The starting design is a nanobody (VHH) modelled against acetyl-CoA synthetase from Desulfococcus sp. 4484_242, where it lies across several strands and their neighbouring loops.

Target, possibly a single domain of the enzyme: MKLNLSNADQVRAAFEVIMKNAGKVAPRENIVGTLLSPMVPPGQECIIGMIRDTQFGPVIMFGLGGIFVEVLKDVSFRVAPLADEDIDEMIREIKGYKILTGVRGEKAKDIESIKGVLAKLSEIVIDNPEINELDLNPVIVHEKGLSIVDSRVLIG

Starting nanobody: EVQLQASGGGLVQAGGSLRLSCAASGSNYGIVSHAWYRQSPGKERELVAKSIGRRTIYADSVKGRFTISNDAAKNTVDLQMNSLKPEDTAVYYCNALVISYYPGGFSFRTVWGQGTQVTVSS

Predicted structure:
Amino acid sequence: MKLNLSNADQVRAAFEVIMKNAGKVAPRENIVGTLLSPMVPPGQECIIGMIRDTQFGPVIMFGLGGIFVEVLKDVSFRVAPLADEDIDEMIREIKGYKILTGVRGEKAKDIESIKGVLAKLSEIVIDNPEINELDLNPVIVHEKGLSIVDSRVLIG
Amino acid sequence: EVQLQASGGGLVQAGGSLRLSCAASGSNYGIVSHAWYRQSPGKERELVAKSIGRRTIYADSVKGRFTISNDAAKNTVDLQMNSLKPEDTAVYYCNALVISYYPGGFSFRTVWGQGTQVTVSS
């Protein structure tokens, strides 16, 4: 089911789907994914992820998709729980930040919705230590709101 | 595919200093964390220092003497080792948690470099 809701509602819905499916996986099997194939409006592709580190606990990642991540390696990381300052810094720290604010006549993307997803993800991974990896990719950020097109979680 | 290369080891007198460097190469990756481990003969590999973003952790035995840092000019993660003691003699390994990118996704994995010998003589 396609969901294009507020950022906090989208993360909670994705999390609930992920947790509901967690008991269905086989032994490689601790991987649970959400498939979403609906058409979404155009926007800026982003990637949001989490990996649980042995020493630091959950580490949250943010980046723009496509060549920004694959070629330019333009990602930022912060250890959860994320304070507001962590969220602000990790978004502004990427070299592609200007694309989110609007370049050459394009309107700004909804950075506040990105902040909401990061904040909610931080809350979720702190409250659920069984989540070892999480991947929201792609996240399409619109002028208003965002769409989480695909998600994957590794439990264990 | 990402590869790590540690360098900077050698022989040094007790009280001396060494700087180890860890260089990463390859494509389609990002580095989540950097760490230095060491292994003395007959012992298990132990964590020396680790960093993610602005946070760092050190083994108690090296705290205050060793510093892990980024060298943006060299694109390396370094371990500055001061006030070296014979007990610091070990093979030192750098390690990274990496994110590898591919169309449609990414994955996390740990990569180890080959070791560099540090020998501290009394």

Numbering is sequential along each chain and follows no antibody scheme. In CDR3, L97, I99, F106 and F108 cover a largely nonpolar surface around target I47, I51 and M61, while Y101 reaches target V69, E70 and V75. CDR2 surrounds target F56 with K50, I52, R55 and I57, and K50 also forms a salt bridge with target D53. CDR1 rests Y29 against target K73 and V32 against target F77.

Structures and binding outcomes here are computer predictions, not measurements. Each design adds binder mutations to the working design, the best so far, and is compared with it.

## Design 1: I52Y+Y101W

I52Y+Y101W is predicted to impair binding severely. Binder I52 had nestled among target D53, F56, V59 and V79, and Y101 had leaned on the target helix at V69 and E70. Both replacements are bulkier and may not fit, but the variant cannot be placed reliably on the target, so its contacts are unknown.

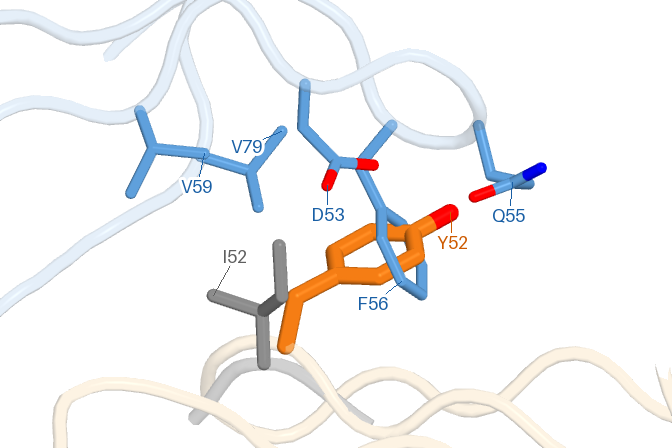
I52Y laid onto the earlier pose near target D53, F56, V59 and V79, with the old side chain gray, the new one orange and target residues blue. These views use one predicted model apiece and draw its polar contacts as dashes; the text counts only contacts that most of the models share.

## Design 2: I31Y+L97F

I31Y+L97F is expected to hurt. Binder position 31 only grazes target F77 with either side chain, and F97 lies against target I51 as leucine did. The larger rings find no new partners, but the contacts do not explain the loss.

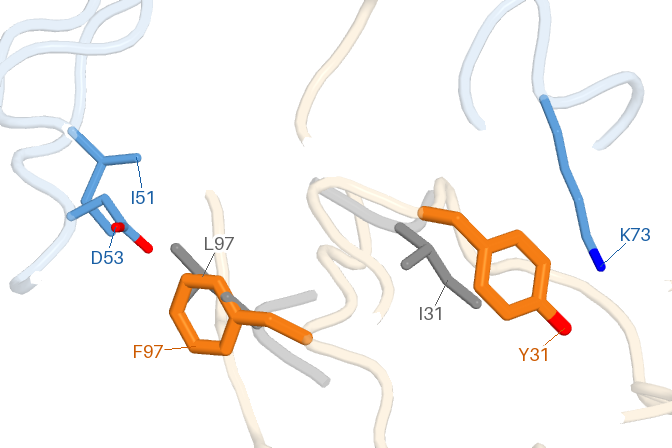
L97F and I31Y with target I51, D53 and K73.

## Design 3: N28V+S33N

Binding is predicted to diminish with N28V+S33N. Binder N33 gains a hydrogen bond to target D53, which serine only brushed, while V28 loses the faint contacts asparagine had with target E70 and K73. Either mutation could be responsible, and a new hydrogen bond evidently does not guarantee a gain.

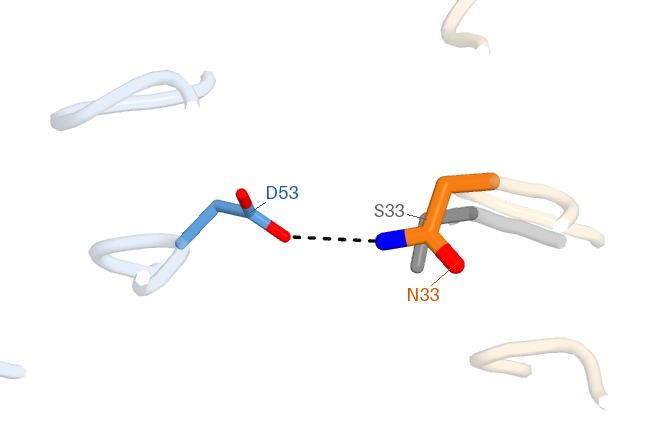
S33N beside target D53.

## Design 4: K50Y+T56M

K50Y+T56M is predicted to be highly damaging, and no dependable model of the complex emerges. Binder K50 had supplied a salt bridge to target D53 and a hydrogen bond to target Q55, whereas T56 hardly met target F56. Losing the positive charge is a plausible cause, though the two mutations are not separated.

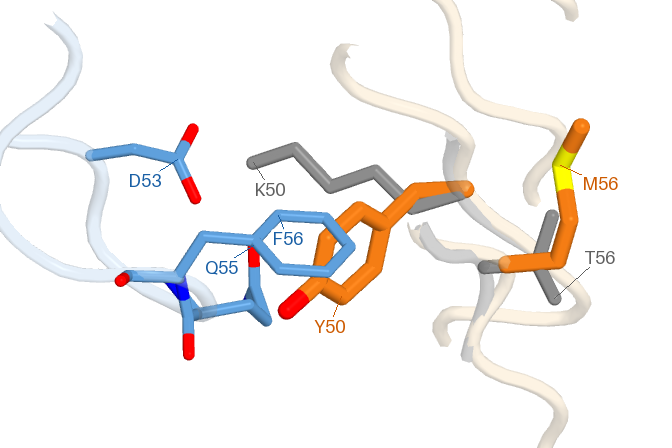
K50Y and T56M laid onto the earlier pose, with target D53, Q55 and F56.

## Design 5: S33P+Y101A

S33P+Y101A is predicted to impair binding. Binder P33 meets target F56 and F77, while the small A101 keeps target V69 and E70 but no longer reaches V75. The nanobody shifts, and its K50 loses both the salt bridge and the hydrogen bond. New contacts, including a hydrogen bond from binder Y37 to target Q55, apparently do not compensate.

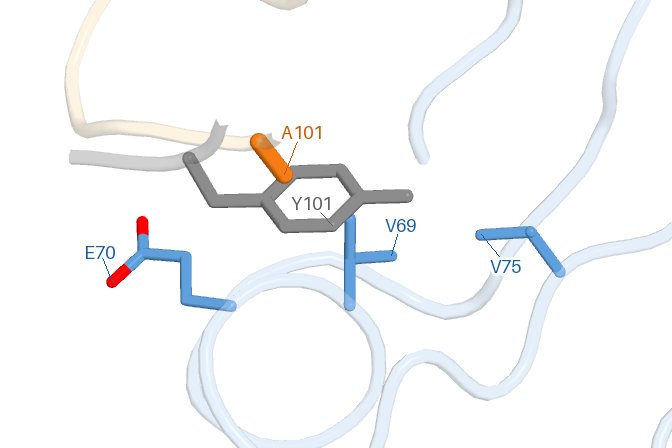
Y101A with target V69, E70 and V75.

## Design 6: G30V+F108Y

G30V+F108Y is expected to help and becomes the working design. Binder G30 had no stable contact, whereas valine lays a branched nonpolar side chain against target K73, V75 and F77. Binder Y108 keeps target I51 and E133 but loses M50. The added CDR1 contact seems the likelier source of the gain, although it is not tested alone.

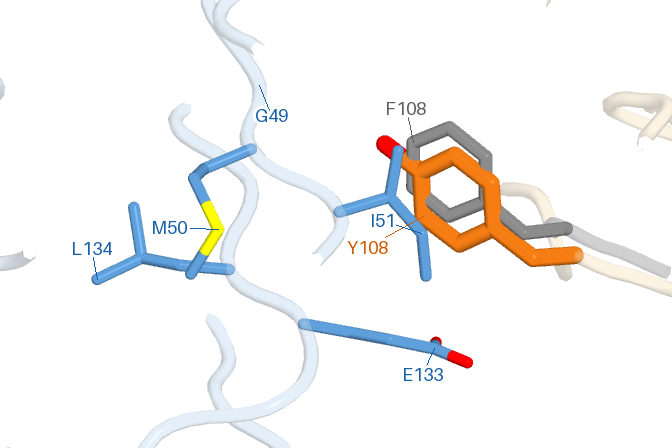
F108Y with target G49, M50, I51 and E133.

## Design 7: R55L+Y108F

R55L+Y108F is predicted to be tolerated, with no real gain, and is not carried forward. Binder L55 touches target F56 and V79 as arginine did, suggesting that this contact relies on the hydrocarbon part of the side chain. Binder F108 recovers target M50, while the salt bridge from binder R54 to target E89 disappears.

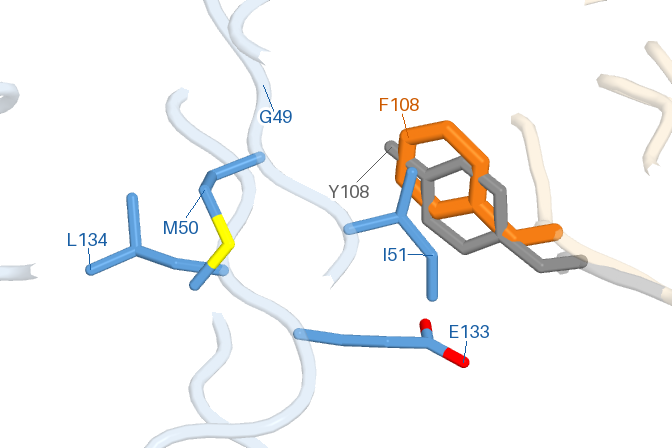
Y108F with target G49, M50, I51 and E133.

## Design 8: S51W+I52R

Predicted binding diminishes sharply with S51W+I52R. Binder S51 had only skimmed target F56, while I52 sat against target D53, F56 and V59. A long, charged arginine may suit that mostly nonpolar site poorly, and tryptophan may distort CDR2. Both ideas are tentative because the variant's placement is uncertain.

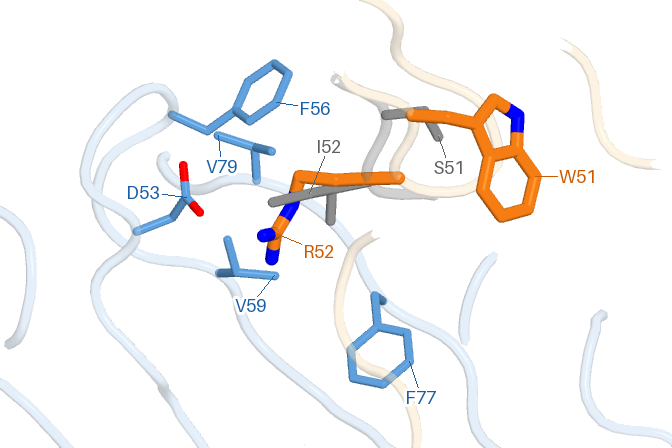
I52R and S51W laid onto the earlier pose, with target D53, F56, V59, F77 and V79.

## Design 9: I52E+I99P

I52E+I99P is expected to hurt badly. The nanobody adopts a different pose, in which E52 makes only glancing contact with target F56 and V79, and P99 keeps target F77 but loses M61. Glutamate probably fits poorly among nonpolar groups next to the acidic target D53, and proline may also disturb the CDR3 backbone.

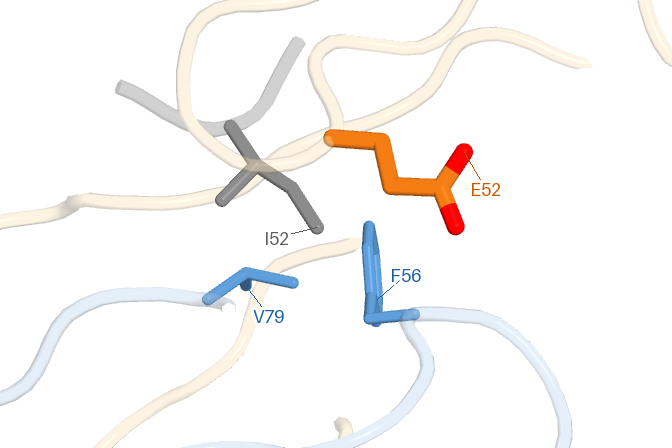
I52E near target F56 and V79, with the old binder laid onto the new pose.

## Design 10: Y101F

Y101F is predicted to improve binding and joins the working design. The binder ring retains target I47, V69 and E70 and adds M61 and V75. Only a hydroxyl is removed, so the gain belongs to this mutation. The likely reason is that a fully nonpolar ring settles better into this hydrophobic patch.

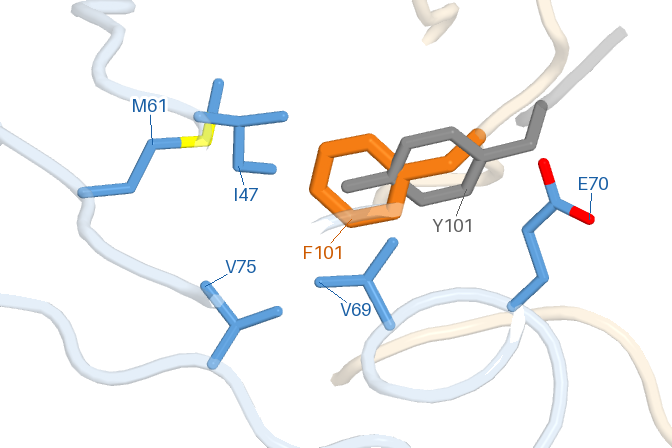
Y101F among target I47, M61, V69, E70 and V75.

## Design 11: K50L+P103S

K50L+P103S is predicted to be damaging. Binder L50 still lies against target Q55 and F56, but cannot form lysine's salt bridge to target D53 or its hydrogen bond to Q55. Binder position 103 stays at the fringe of target E70. As in design 4, the result suggests that the lysine's polar contacts matter, though losing proline could also loosen CDR3.

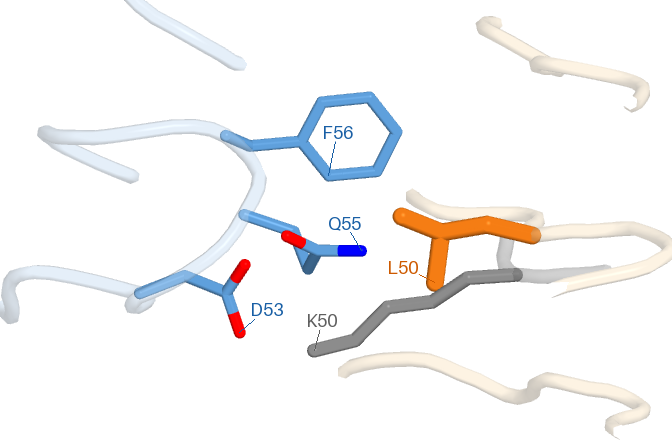
K50L with target D53, Q55 and F56.

## Design 12: Y29F+S33D

Y29F+S33D is predicted to diminish binding greatly. Binder position 29 keeps its light contact with target K73, but D33 brings a negative charge close to target D53, where serine was neutral. Repulsion between the two carboxylates is the most plausible explanation. Binder I52 also loses touch with that aspartate.

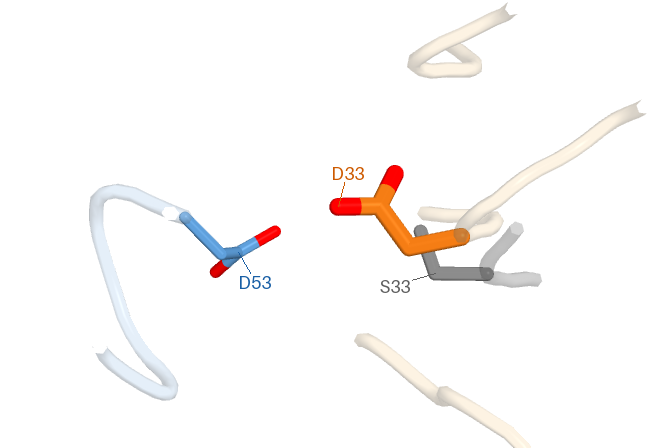
S33D beside target D53.

## Design 13: I52L+I57V

With I52L+I57V, predicted binding is essentially unchanged, and the working design stays as it is. Binder L52 keeps target F56, V59 and V79 while losing D53, and V57 preserves the contacts with target Q55 and F56. Set beside the tyrosine, arginine and glutamate variants, this suggests that position 52 suits a medium-sized aliphatic side chain.

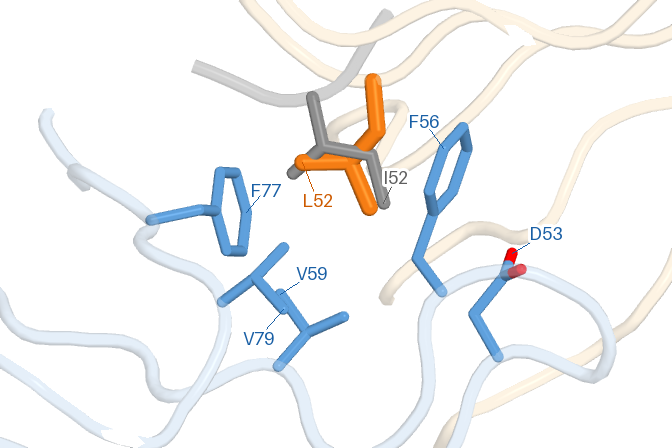
I52L with target D53, F56, V59, F77 and V79.

## Design 14: F106Y

F106Y is expected neither to help nor to hurt, and is not kept. Binder Y106 forms a hydrogen bond to target D135 and stays against target M61, trading target I51 and E133 for I47. The new bond may only repay the cost of taking the hydroxyl out of water.

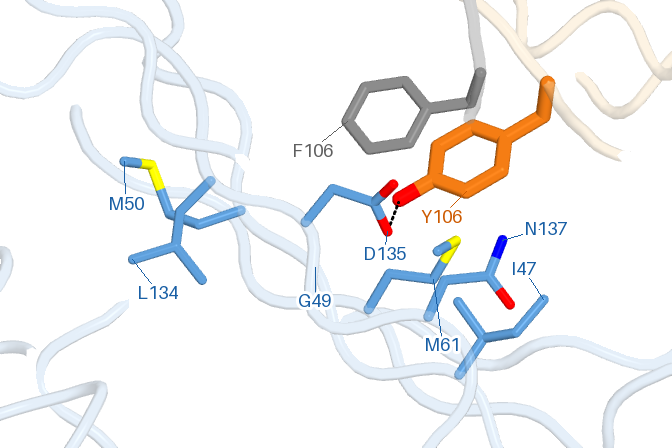
F106Y with target I47, M61, D135 and N137.

## Design 15: Y108F+T110Y

Y108F+T110Y is predicted to boost binding, and both mutations enter the working design. Binder T110 had no lasting contact, but the longer tyrosine reaches target D53 with a hydrogen bond. Binder F108 covers target G49, M50 and I51, and the backbone of binder G104 gains hydrogen bonds to target E70 and N137. Since Y108F was part of a neutral pair in design 7, T110Y is the likelier contributor, though it is not isolated.

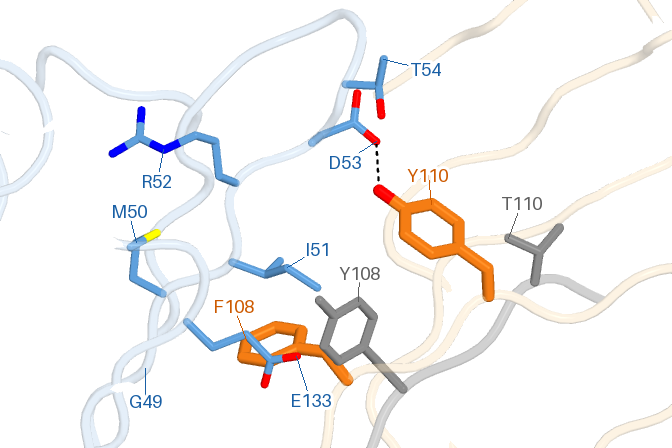
Y108F and T110Y with target G49, M50, I51, D53 and E133.

## Design 16: L97F+Y102A

L97F+Y102A is predicted to impair binding strongly. Binder F97 remains against target I51, and A102 loses tyrosine's marginal contact with target E70. Other contacts rearrange, with binder I52 leaving target F77 and V79 and gaining D53. Both designs containing L97F fare worse, hinting at crowding, but Y102 might also support the shape of CDR3.

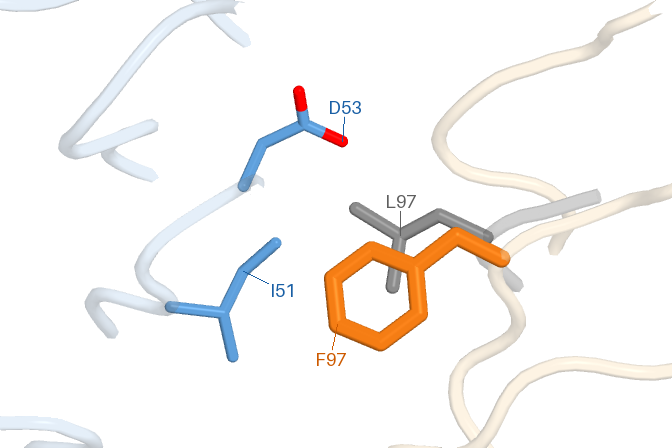
L97F with target I51 and D53.

## Design 17: G53N

G53N is predicted to be tolerated without benefit, so it is left out. Where glycine had no regular partner, binder N53 rests against target F77 and forms a hydrogen bond to its backbone. Binder I52 meanwhile loses target V59, which may offset the addition.

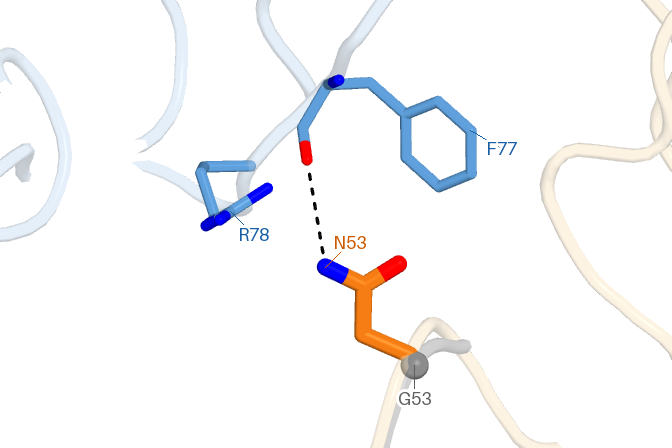
G53N with target F77 and R78.

## The final design

The best design overall is design 15, which is predicted to bind far better than the start and has a confidently modelled interface. It carries G30V+Y101F+T110Y, with position 108 back at its original phenylalanine.

Final nanobody: EVQLQASGGGLVQAGGSLRLSCAASGSNYVIVSHAWYRQSPGKERELVAKSIGRRTIYADSVKGRFTISNDAAKNTVDLQMNSLKPEDTAVYYCNALVISFYPGGFSFRYVWGQGTQVTVSS

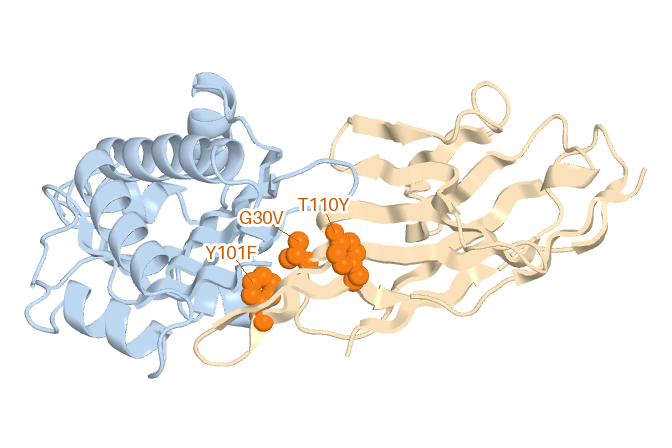
The whole final complex, with the target pale blue, the binder pale orange and the side chains that differ from the start as orange spheres.

## What this target wants

The predictions favor nonpolar coverage of the target's strands and adjoining helix. Binder L97, I99, F106 and F108 cover the surface around target I47, I51 and M61, and tyrosine appears acceptable at 106 and 108. At binder position 101, facing target V69 and V75, phenylalanine is favored over tyrosine, the one gain traced to a single mutation. Valines at binder positions 30 and 32 extend the coverage to target K73, V75 and F77, while medium-sized aliphatic residues at 52 and 57 suit target F56.

Around target D53, the predictions favor a positive charge from binder K50 and a hydrogen bond from binder Y110. They argue against replacing K50 or changing binder S33, especially to an acid. They also disfavor aromatic or charged residues at binder position 52 and phenylalanine at 97, although all these warnings come from paired mutations. Extra hydrogen bonds alone, as at binder positions 53 and 106, bring no predicted gain, so new polar contacts look most useful when the nonpolar contacts and the K50 salt bridge stay in place.